Researcher: The target is a phosphopantetheine-binding protein from Streptomyces, possibly just one domain of it: MNAIQDRVTTILTSKFGVKPEELQGDVVLADLRFDSLALLELALTFSEEFDIFVAHDELSIDHTVIDTVSLVEAKGVSA

The starting antibody Fv, numbered sequentially along each chain, is: VH: QVQLVESGGGSVQPGRSLRLSCEASGFTFSEYAMHWVRQPPGKGLEWVSSIFPKGKYKAYADSVKGRFTISRDNARNSLYLQMNSLRLEDTAFYYCAKGGLGDGFNIFIFGYWGQGTLVTVSS VL: QSVLTQPPSASGTPGQRVTISCSGSSSNIGLDGAYWYQQLPGTAPKLLIYRSTNRPSGVPDRFSGSRSGTSASLAISGLRSEDEADYYCAALDFSRFGAWVFGTGTKVTVL

This is the structural model for those sequences.
Amino acid sequence: MNAIQDRVTTILTSKFGVKPEELQGDVVLADLRFDSLALLELALTFSEEFDIFVAHDELSIDHTVIDTVSLVEAKGVSA
Amino acid sequence: QVQLVESGGGSVQPGRSLRLSCEASGFTFSEYAMHWVRQPPGKGLEWVSSIFPKGKYKAYADSVKGRFTISRDNARNSLYLQMNSLRLEDTAFYYCAKGGLGDGFNIFIFGYWGQGTLVTVSS
Amino acid sequence: QSVLTQPPSASGTPGQRVTISCSGSSSNIGLDGAYWYQQLPGTAPKLLIYRSTNRPSGVPDRFSGSRSGTSASLAISGLRSEDEADYYCAALDFSRFGAWVFGTGTKVTVL
């Protein structure tokens, strides 16, 4: 189990109202009811929680949750 | 209950500095973005600056960028606005505002406002 | 730099319905909708509507909001004398990270 994936999952369930059962497979953010405000808030939450910079236009409602984990990993975050 | 109390307003000459403070209570301060919004007497509202929960990300209106610095002290539940190189156009009531509605989501919504502190810049 | 456009005034008699428009753009109201604030004389603003249609707890249901494209509207039904106030729309400005823009304001007078 990826430690960054666990932290992203915790953010989604604790701050964005995502239920654990909704995190199965290649679920996309649009299917988790994300909109423009939620994307902005997610980008800012990632930036502060992982001490990185994620611009709001680096996230899309068409991204999967796995894509967001990959984005955080690509910013150089260590587990 | 959410309470926000601004202080530090006053009258100063152009080119001088003031530091505004906002003391917060009734919520977990470190979980919410905080904002400054100003209103010249008899005029409309103008967003000034925002600071995110950990204080790492800040945003400024173009009219104040480079002159004003927002900061927060999460241990003291305090929000600050350092205002340098003050101009006549900075004369306004300055409101402190809490992000969100107190439920921990929607950190950008101006859910609660203080009563404001007056800054007057005049010769 | 960007500003949301509102009519400078609106009026009605007690019991009437008053609407206030707010014109924005695809980079603000068009993405996240509008927020509405009531400012009674001599007081701080109070949130009435967030994200175009939602009322916070404690706001009467005679206040309602809507959005169409890049414009938003606030409706006050059953107008009362205590509704005489300034009303501001606001929006998150997605063209600038973390920025907000306010409307020009509408003074509502109860005749």

Modeller: All structures and binding effects here are computed predictions, not experimental findings.

Researcher: Is predicted binding preserved, improved or reduced following L:F94L?

Modeller: Preserved, roughly. In CDR-L3, L:Phe94 packs against the target's Ser36 and Leu40, whereas the smaller leucine only grazes Leu40 and His56. A new backbone hydrogen bond between H:Gly104 and target Phe16 may compensate. The starting design remains the incumbent.

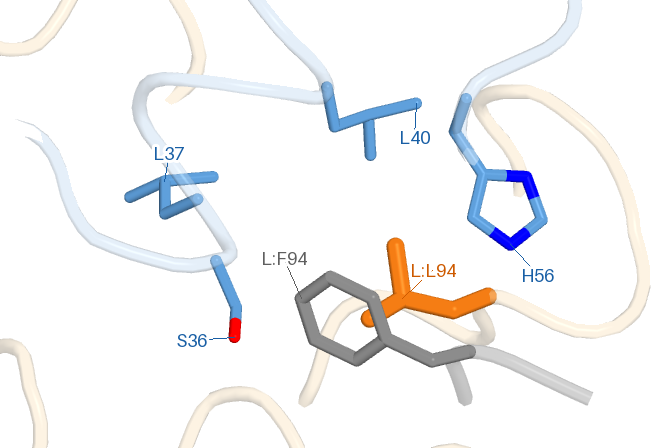
L:F94L near target Ser36, Leu40 and His56, with the old side chain gray, the new one orange and target residues blue. In every panel, a dashed line is a polar contact in that particular model; the text follows the consensus of the predictions, so the two can differ.

Researcher: Does modelled binding survive H:F108M intact?

Modeller: Yes, and it improves. This CDR-H3 residue gives up target Leu40, keeps Glu41 and Leu44, and adds a hydrogen bond from its backbone to Glu41. Flexible methionine may let the loop settle against the helix better than a rigid ring does. The mutation is kept.

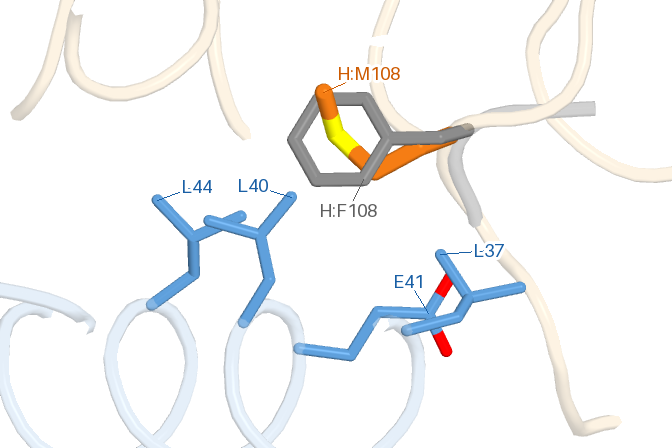
H:F108M with target Leu40, Glu41 and Leu44.

Researcher: What is the expected outcome of H:Y57Q?

Modeller: Likely improved, so it joins the incumbent. In CDR-H2, tyrosine lies against target Ser47, Glu48 and Phe53 and hydrogen-bonds to the Ile52 backbone. Glutamine drops the Phe53 and Ile52 contacts, but its backbone now bonds to Glu48. A slimmer side chain perhaps eases the loop's approach to that carboxylate.

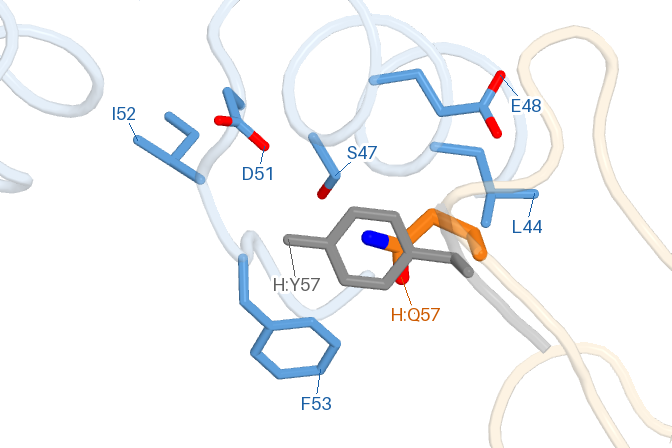
H:Y57Q with target Ser47, Glu48, Ile52 and Phe53.

Researcher: In which direction does H:N106S/H:I109G push predicted binding?

Modeller: Upward, and both are kept. H:Asn106 touches target Leu37 and hydrogen-bonds to Glu41; serine holds Glu41 through both side chain and backbone. H:Gly109 gives up isoleucine's Leu37 contact. Nearby, H:Phe105 trades Lys15 for Leu37, Ala38 and Glu41, while H:Met108 leaves Glu41. CDR-H3 seems to resettle, and this step alone cannot divide the credit.

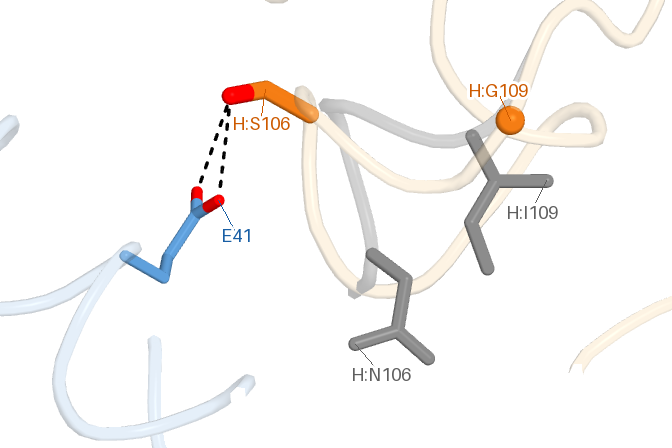
H:N106S/H:I109G near target Glu41, with the old binder laid onto the new pose.

Researcher: Does L:G98F preserve, improve or reduce computed binding?

Modeller: It reduces it, so glycine stays. L:Gly98 only brushes target Leu40, while phenylalanine reaches Leu44. Other contacts appear, but H:Gln57 loses its backbone bond to Glu48, H:Phe105 leaves Phe16 and H:Ile107 leaves Leu37. In this setting, the ring may fit at the heavy chain's expense.

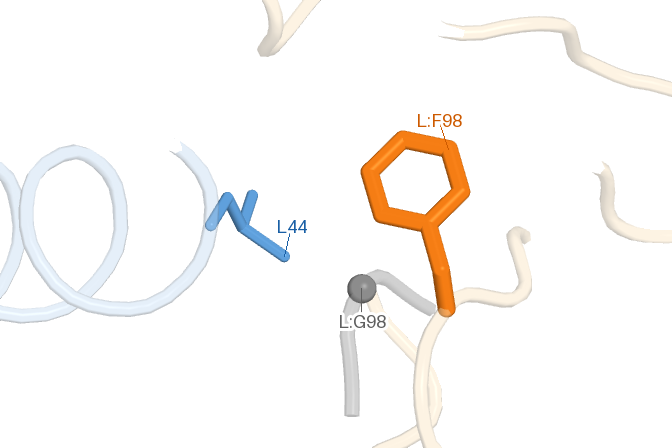
L:G98F with target Leu44.

Researcher: Is binding predicted to survive H:F52R/H:Q57Y?

Modeller: No, it weakens sharply, and neither is kept. H:Arg52 retains phenylalanine's contact with target Leu44, touches Glu48 and forms a salt bridge with Glu41, but H:Ser106 loses its backbone bond to Glu41. H:Tyr57 reaches Phe53 while losing glutamine's bonds to Glu48 and Ile52. Arginine may compete with CDR-H3 for Glu41, though either mutation could contribute.

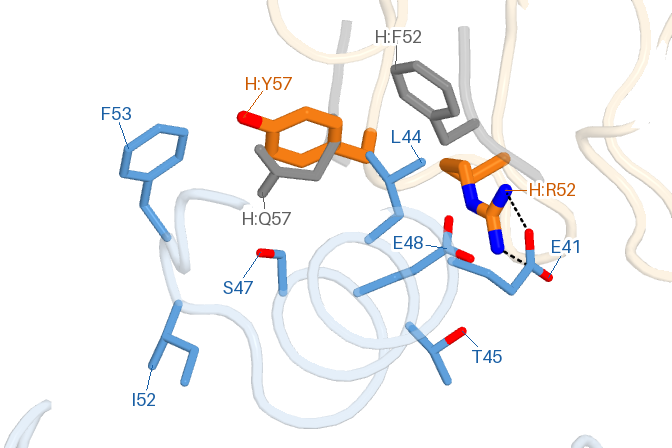
H:F52R/H:Q57Y with target Glu41, Leu44, Glu48 and Phe53.

Researcher: Give me the expected outcome of H:I107M.

Modeller: Likely severely impaired, so isoleucine stays. In CDR-H3, H:Ile107 covers target Leu37, Leu40, Glu41 and Leu44, and its backbone bonds to Glu41. Methionine shifts toward Thr45, abandoning Leu37, Leu40 and that bond. The compact, branched shape probably fits this patch in a way that hydrophobicity alone cannot replace.

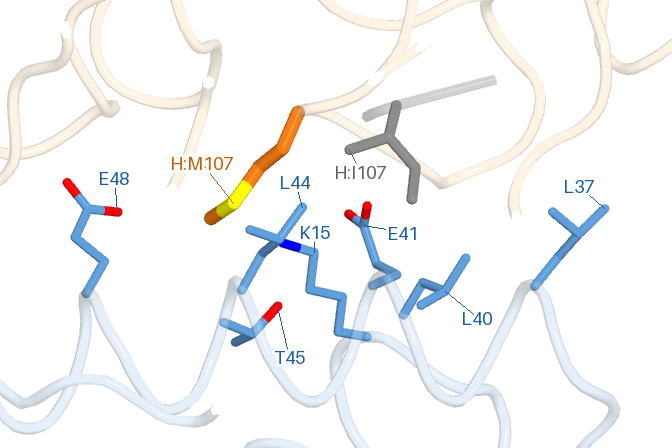
H:I107M with target Leu37, Leu40, Glu41, Leu44 and Thr45.

Researcher: Which way does H:Q57Y alone move modelled binding?

Modeller: Downward, so glutamine stays. Both residues now bond to the target's Ile52 backbone, and tyrosine adds Phe53. However, both this position and H:Lys56 lose their backbone bonds to Glu48, which appears to matter more. The drop is smaller than with H:F52R included, suggesting that arginine adds its own cost.

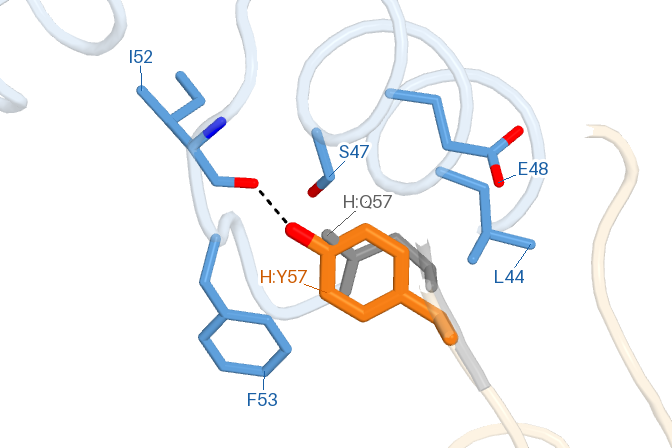
H:Q57Y with target Glu48, Ile52 and Phe53.

Researcher: Is predicted binding preserved, improved or reduced by H:F105K?

Modeller: Greatly reduced, and it is discarded. H:Phe105 rests on target Phe16, Leu37, Ala38 and Glu41. With lysine, no reliable pose emerges, so the new contacts are unknown. A flexible, charged side chain is presumably a poor substitute on this largely nonpolar patch.

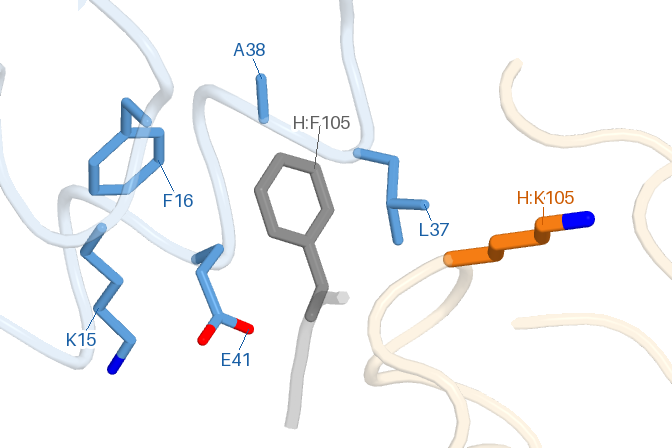
H:F105K laid onto the earlier design's pose, with target Phe16, Leu37, Ala38 and Glu41.

Researcher: Does computed binding come through H:S106N intact?

Modeller: No, it weakens greatly. Asparagine keeps the backbone bond to target Glu41 but loses serine's side-chain bond, and H:Ile107 comes away from Leu37 and Leu40. The small hydroxyl seems to suit this tight spot. Serine stays, and this reversal shows its value to the prediction, at least alongside H:Gly109.

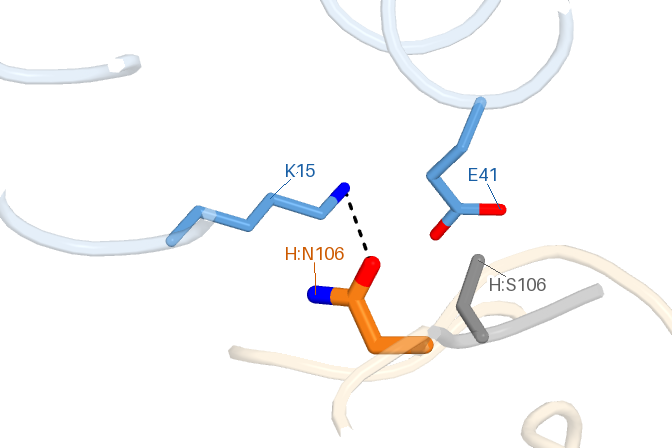
H:S106N with target Lys15 and Glu41.

Researcher: What should we expect from H:S106N/L:F97E?

Modeller: Binding is likely far weaker, and both are dropped. The pose changes, with H:Asn106 bonding to target Glu48 instead of Glu41. L:Phe97 packs against Leu44, Phe53 and Ala55, whereas glutamate merely skims Phe53. A carboxylate plausibly suits that nonpolar surface badly, but H:S106N is already costly alone, so glutamate's share is uncertain.

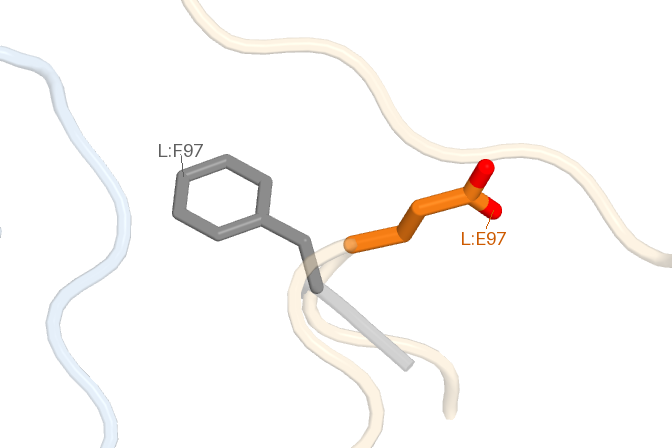
L:F97E, with the old binder laid onto the new pose and no target residue close enough to draw.

Researcher: Where does H:Q57N/H:F105R push predicted binding?

Modeller: Steeply downward, leaving the incumbent unchanged. H:Asn57 keeps the backbone bond to target Glu48 and touches Leu44, but loses Ser47 and Ile52. H:Arg105 retains only Phe16, and H:Ser106 loses its backbone bond to Glu41. The lysine result makes losing H:Phe105 a plausible cause, although the mutations are not separated.

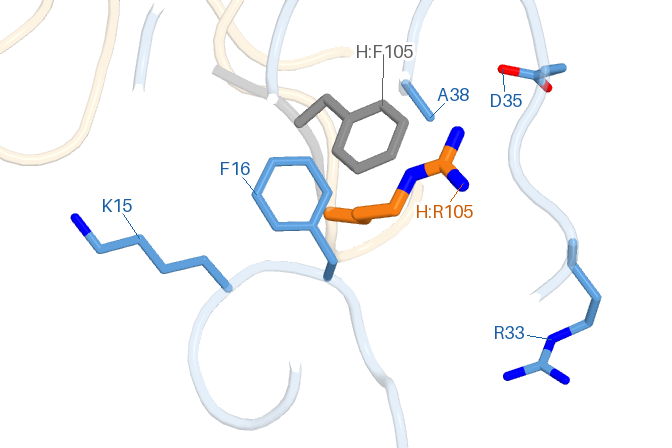
H:F105R near target Lys15, Phe16, Asp35 and Ala38, with the old binder laid onto the new pose.

Researcher: Does L:R51N leave modelled binding preserved, improved or reduced?

Modeller: Heavily reduced, so arginine stays. From CDR-L2, L:Arg51 forms a salt bridge with target Asp35 and leans on Leu37. Asparagine has neither the charge nor the reach, which may explain why the variant has no dependable pose.

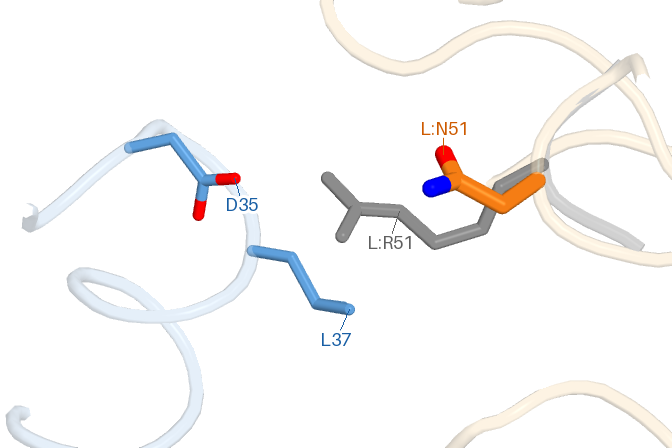
L:R51N laid onto the earlier design's pose, with target Asp35 and Leu37.

Researcher: Is binding expected to survive L:G98P?

Modeller: No, it falls sharply, and proline is rejected. Glycine's faint contact with target Leu40 explains little, and the variant cannot be placed with confidence. Proline restricts the backbone and removes its amide hydrogen, so it may distort CDR-L3.

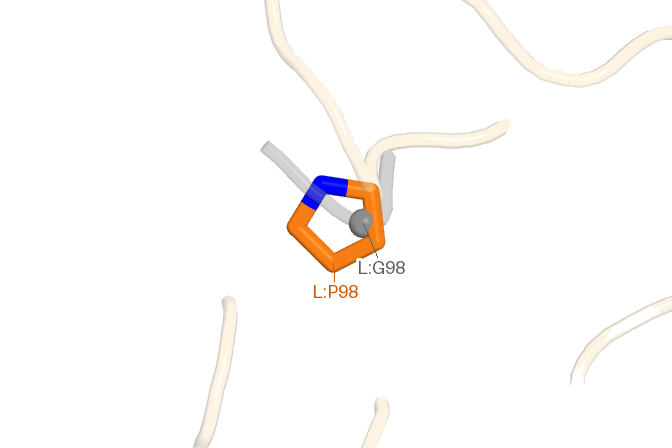
L:G98P laid onto the earlier design's pose, with no target residue close enough to draw.

Researcher: What is the expected outcome of H:P53L?

Modeller: Likely improved, and it joins the incumbent. H:Pro53 hardly meets target Glu48, while leucine's backbone hydrogen-bonds to it. Neighbouring H:Phe52 gains Glu41, Thr45 and Glu48, although H:Gln57 loses its Ile52 bond. The benefit probably comes from the backbone, since leucine supplies the amide hydrogen that proline lacks.

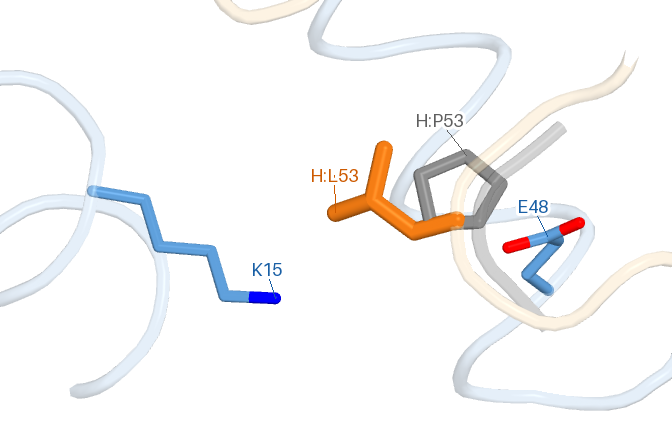
H:P53L with target Lys15 and Glu48.

Researcher: On this background, which way does H:Q57Y push computed binding?

Modeller: Downward again, so glutamine stays. Tyrosine gains target Phe53 and the bond to Ile52, but gives up Leu44 and the backbone bond to Glu48. That bond is missing with every tyrosine here, suggesting that the ring hinders the loop's fit.

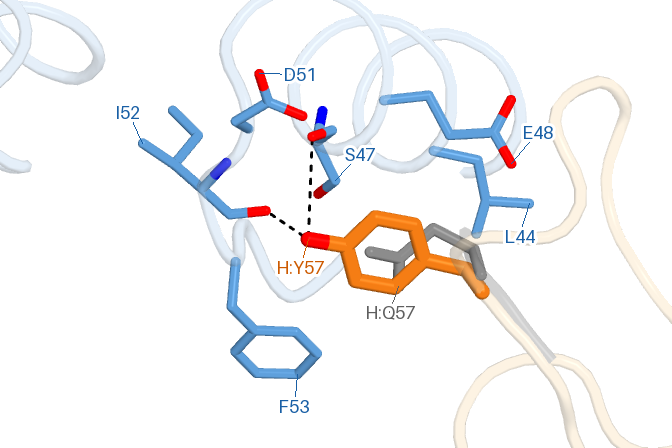
H:Q57Y with target Leu44, Glu48, Ile52 and Phe53.

Researcher: Is predicted binding preserved, improved or reduced following L:R51W?

Modeller: Strongly reduced, and arginine is retained. Tryptophan still packs against target Leu37, but the Asp35 salt bridge disappears, as does L:Asp32's contact with Leu37. Together with the asparagine result, this suggests that the position needs positive charge as well as reach.

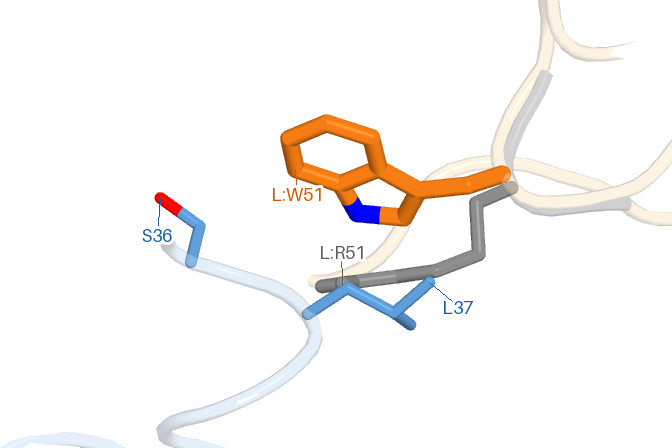
L:R51W with target Ser36 and Leu37.

Researcher: Does modelled binding survive L:G98F on the present incumbent?

Modeller: Yes, and it improves, so phenylalanine is kept. It again replaces a faint touch on target Leu40 with packing on Leu44, but now only L:Phe97's contact with Ala43 is lost elsewhere. The background differs from the earlier attempt solely by H:P53L. A better-anchored CDR-H2 may let the ring fit without disturbing the heavy chain.

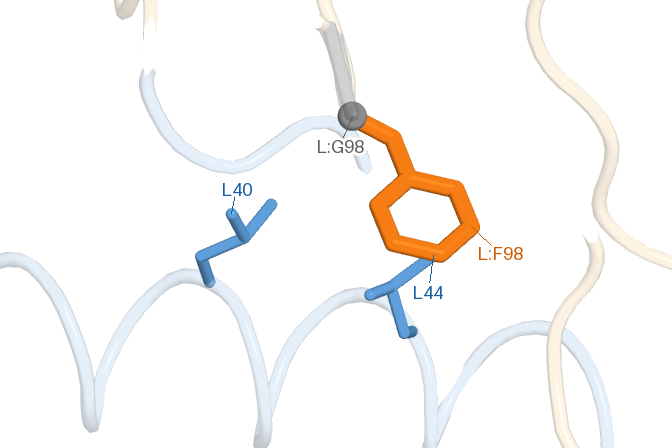
L:G98F with target Leu40 and Leu44.

Researcher: Which design comes out best overall?

Modeller: The one carrying H:P53L/H:Y57Q/H:N106S/H:F108M/H:I109G/L:G98F. It is predicted to bind far better than the start, with a confidently modelled interface: VH: QVQLVESGGGSVQPGRSLRLSCEASGFTFSEYAMHWVRQPPGKGLEWVSSIFLKGKQKAYADSVKGRFTISRDNARNSLYLQMNSLRLEDTAFYYCAKGGLGDGFSIMGFGYWGQGTLVTVSS VL: QSVLTQPPSASGTPGQRVTISCSGSSSNIGLDGAYWYQQLPGTAPKLLIYRSTNRPSGVPDRFSGSRSGTSASLAISGLRSEDEADYYCAALDFSRFFAWVFGTGTKVTVL

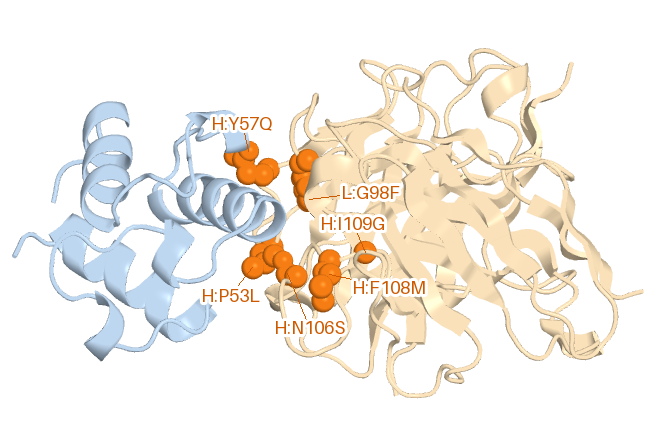
The final complex, with the target pale blue, the binder pale orange and the side chains that differ from the start as orange spheres.

Researcher: What does this target want from a binder?

Modeller: The predictions favor close nonpolar packing along its helix at Leu37, Leu40 and Leu44, with precise polar contacts alongside. Aromatic H:Phe105 and branched H:Ile107 carry much of that packing, joined by H:Phe52, H:Met108, L:Leu92 and L:Phe97. L:Phe98 helps once H:Leu53 is present, while position L:94 also tolerates leucine.

The target's acidic residues favor different partners. Glu41 suits little H:Ser106 and the CDR-H3 backbone. Glu48 suits backbone bonds from H:Leu53 through H:Gln57, with no proline at H:53 and glutamine rather than tyrosine at H:57. Asp35 suits the long, positive L:Arg51, while H:Lys54 and H:Lys56 pair with Glu49 and Asp51.

The predictions argue against replacing the packing aromatics with charged residues, even on this acidic surface. They also disfavor asparagine at H:106, methionine at H:107, proline at L:98 and losing the charge at L:51. Extra bulk is favored where it leaves the hydrogen bonds to Glu41 and Glu48 in place.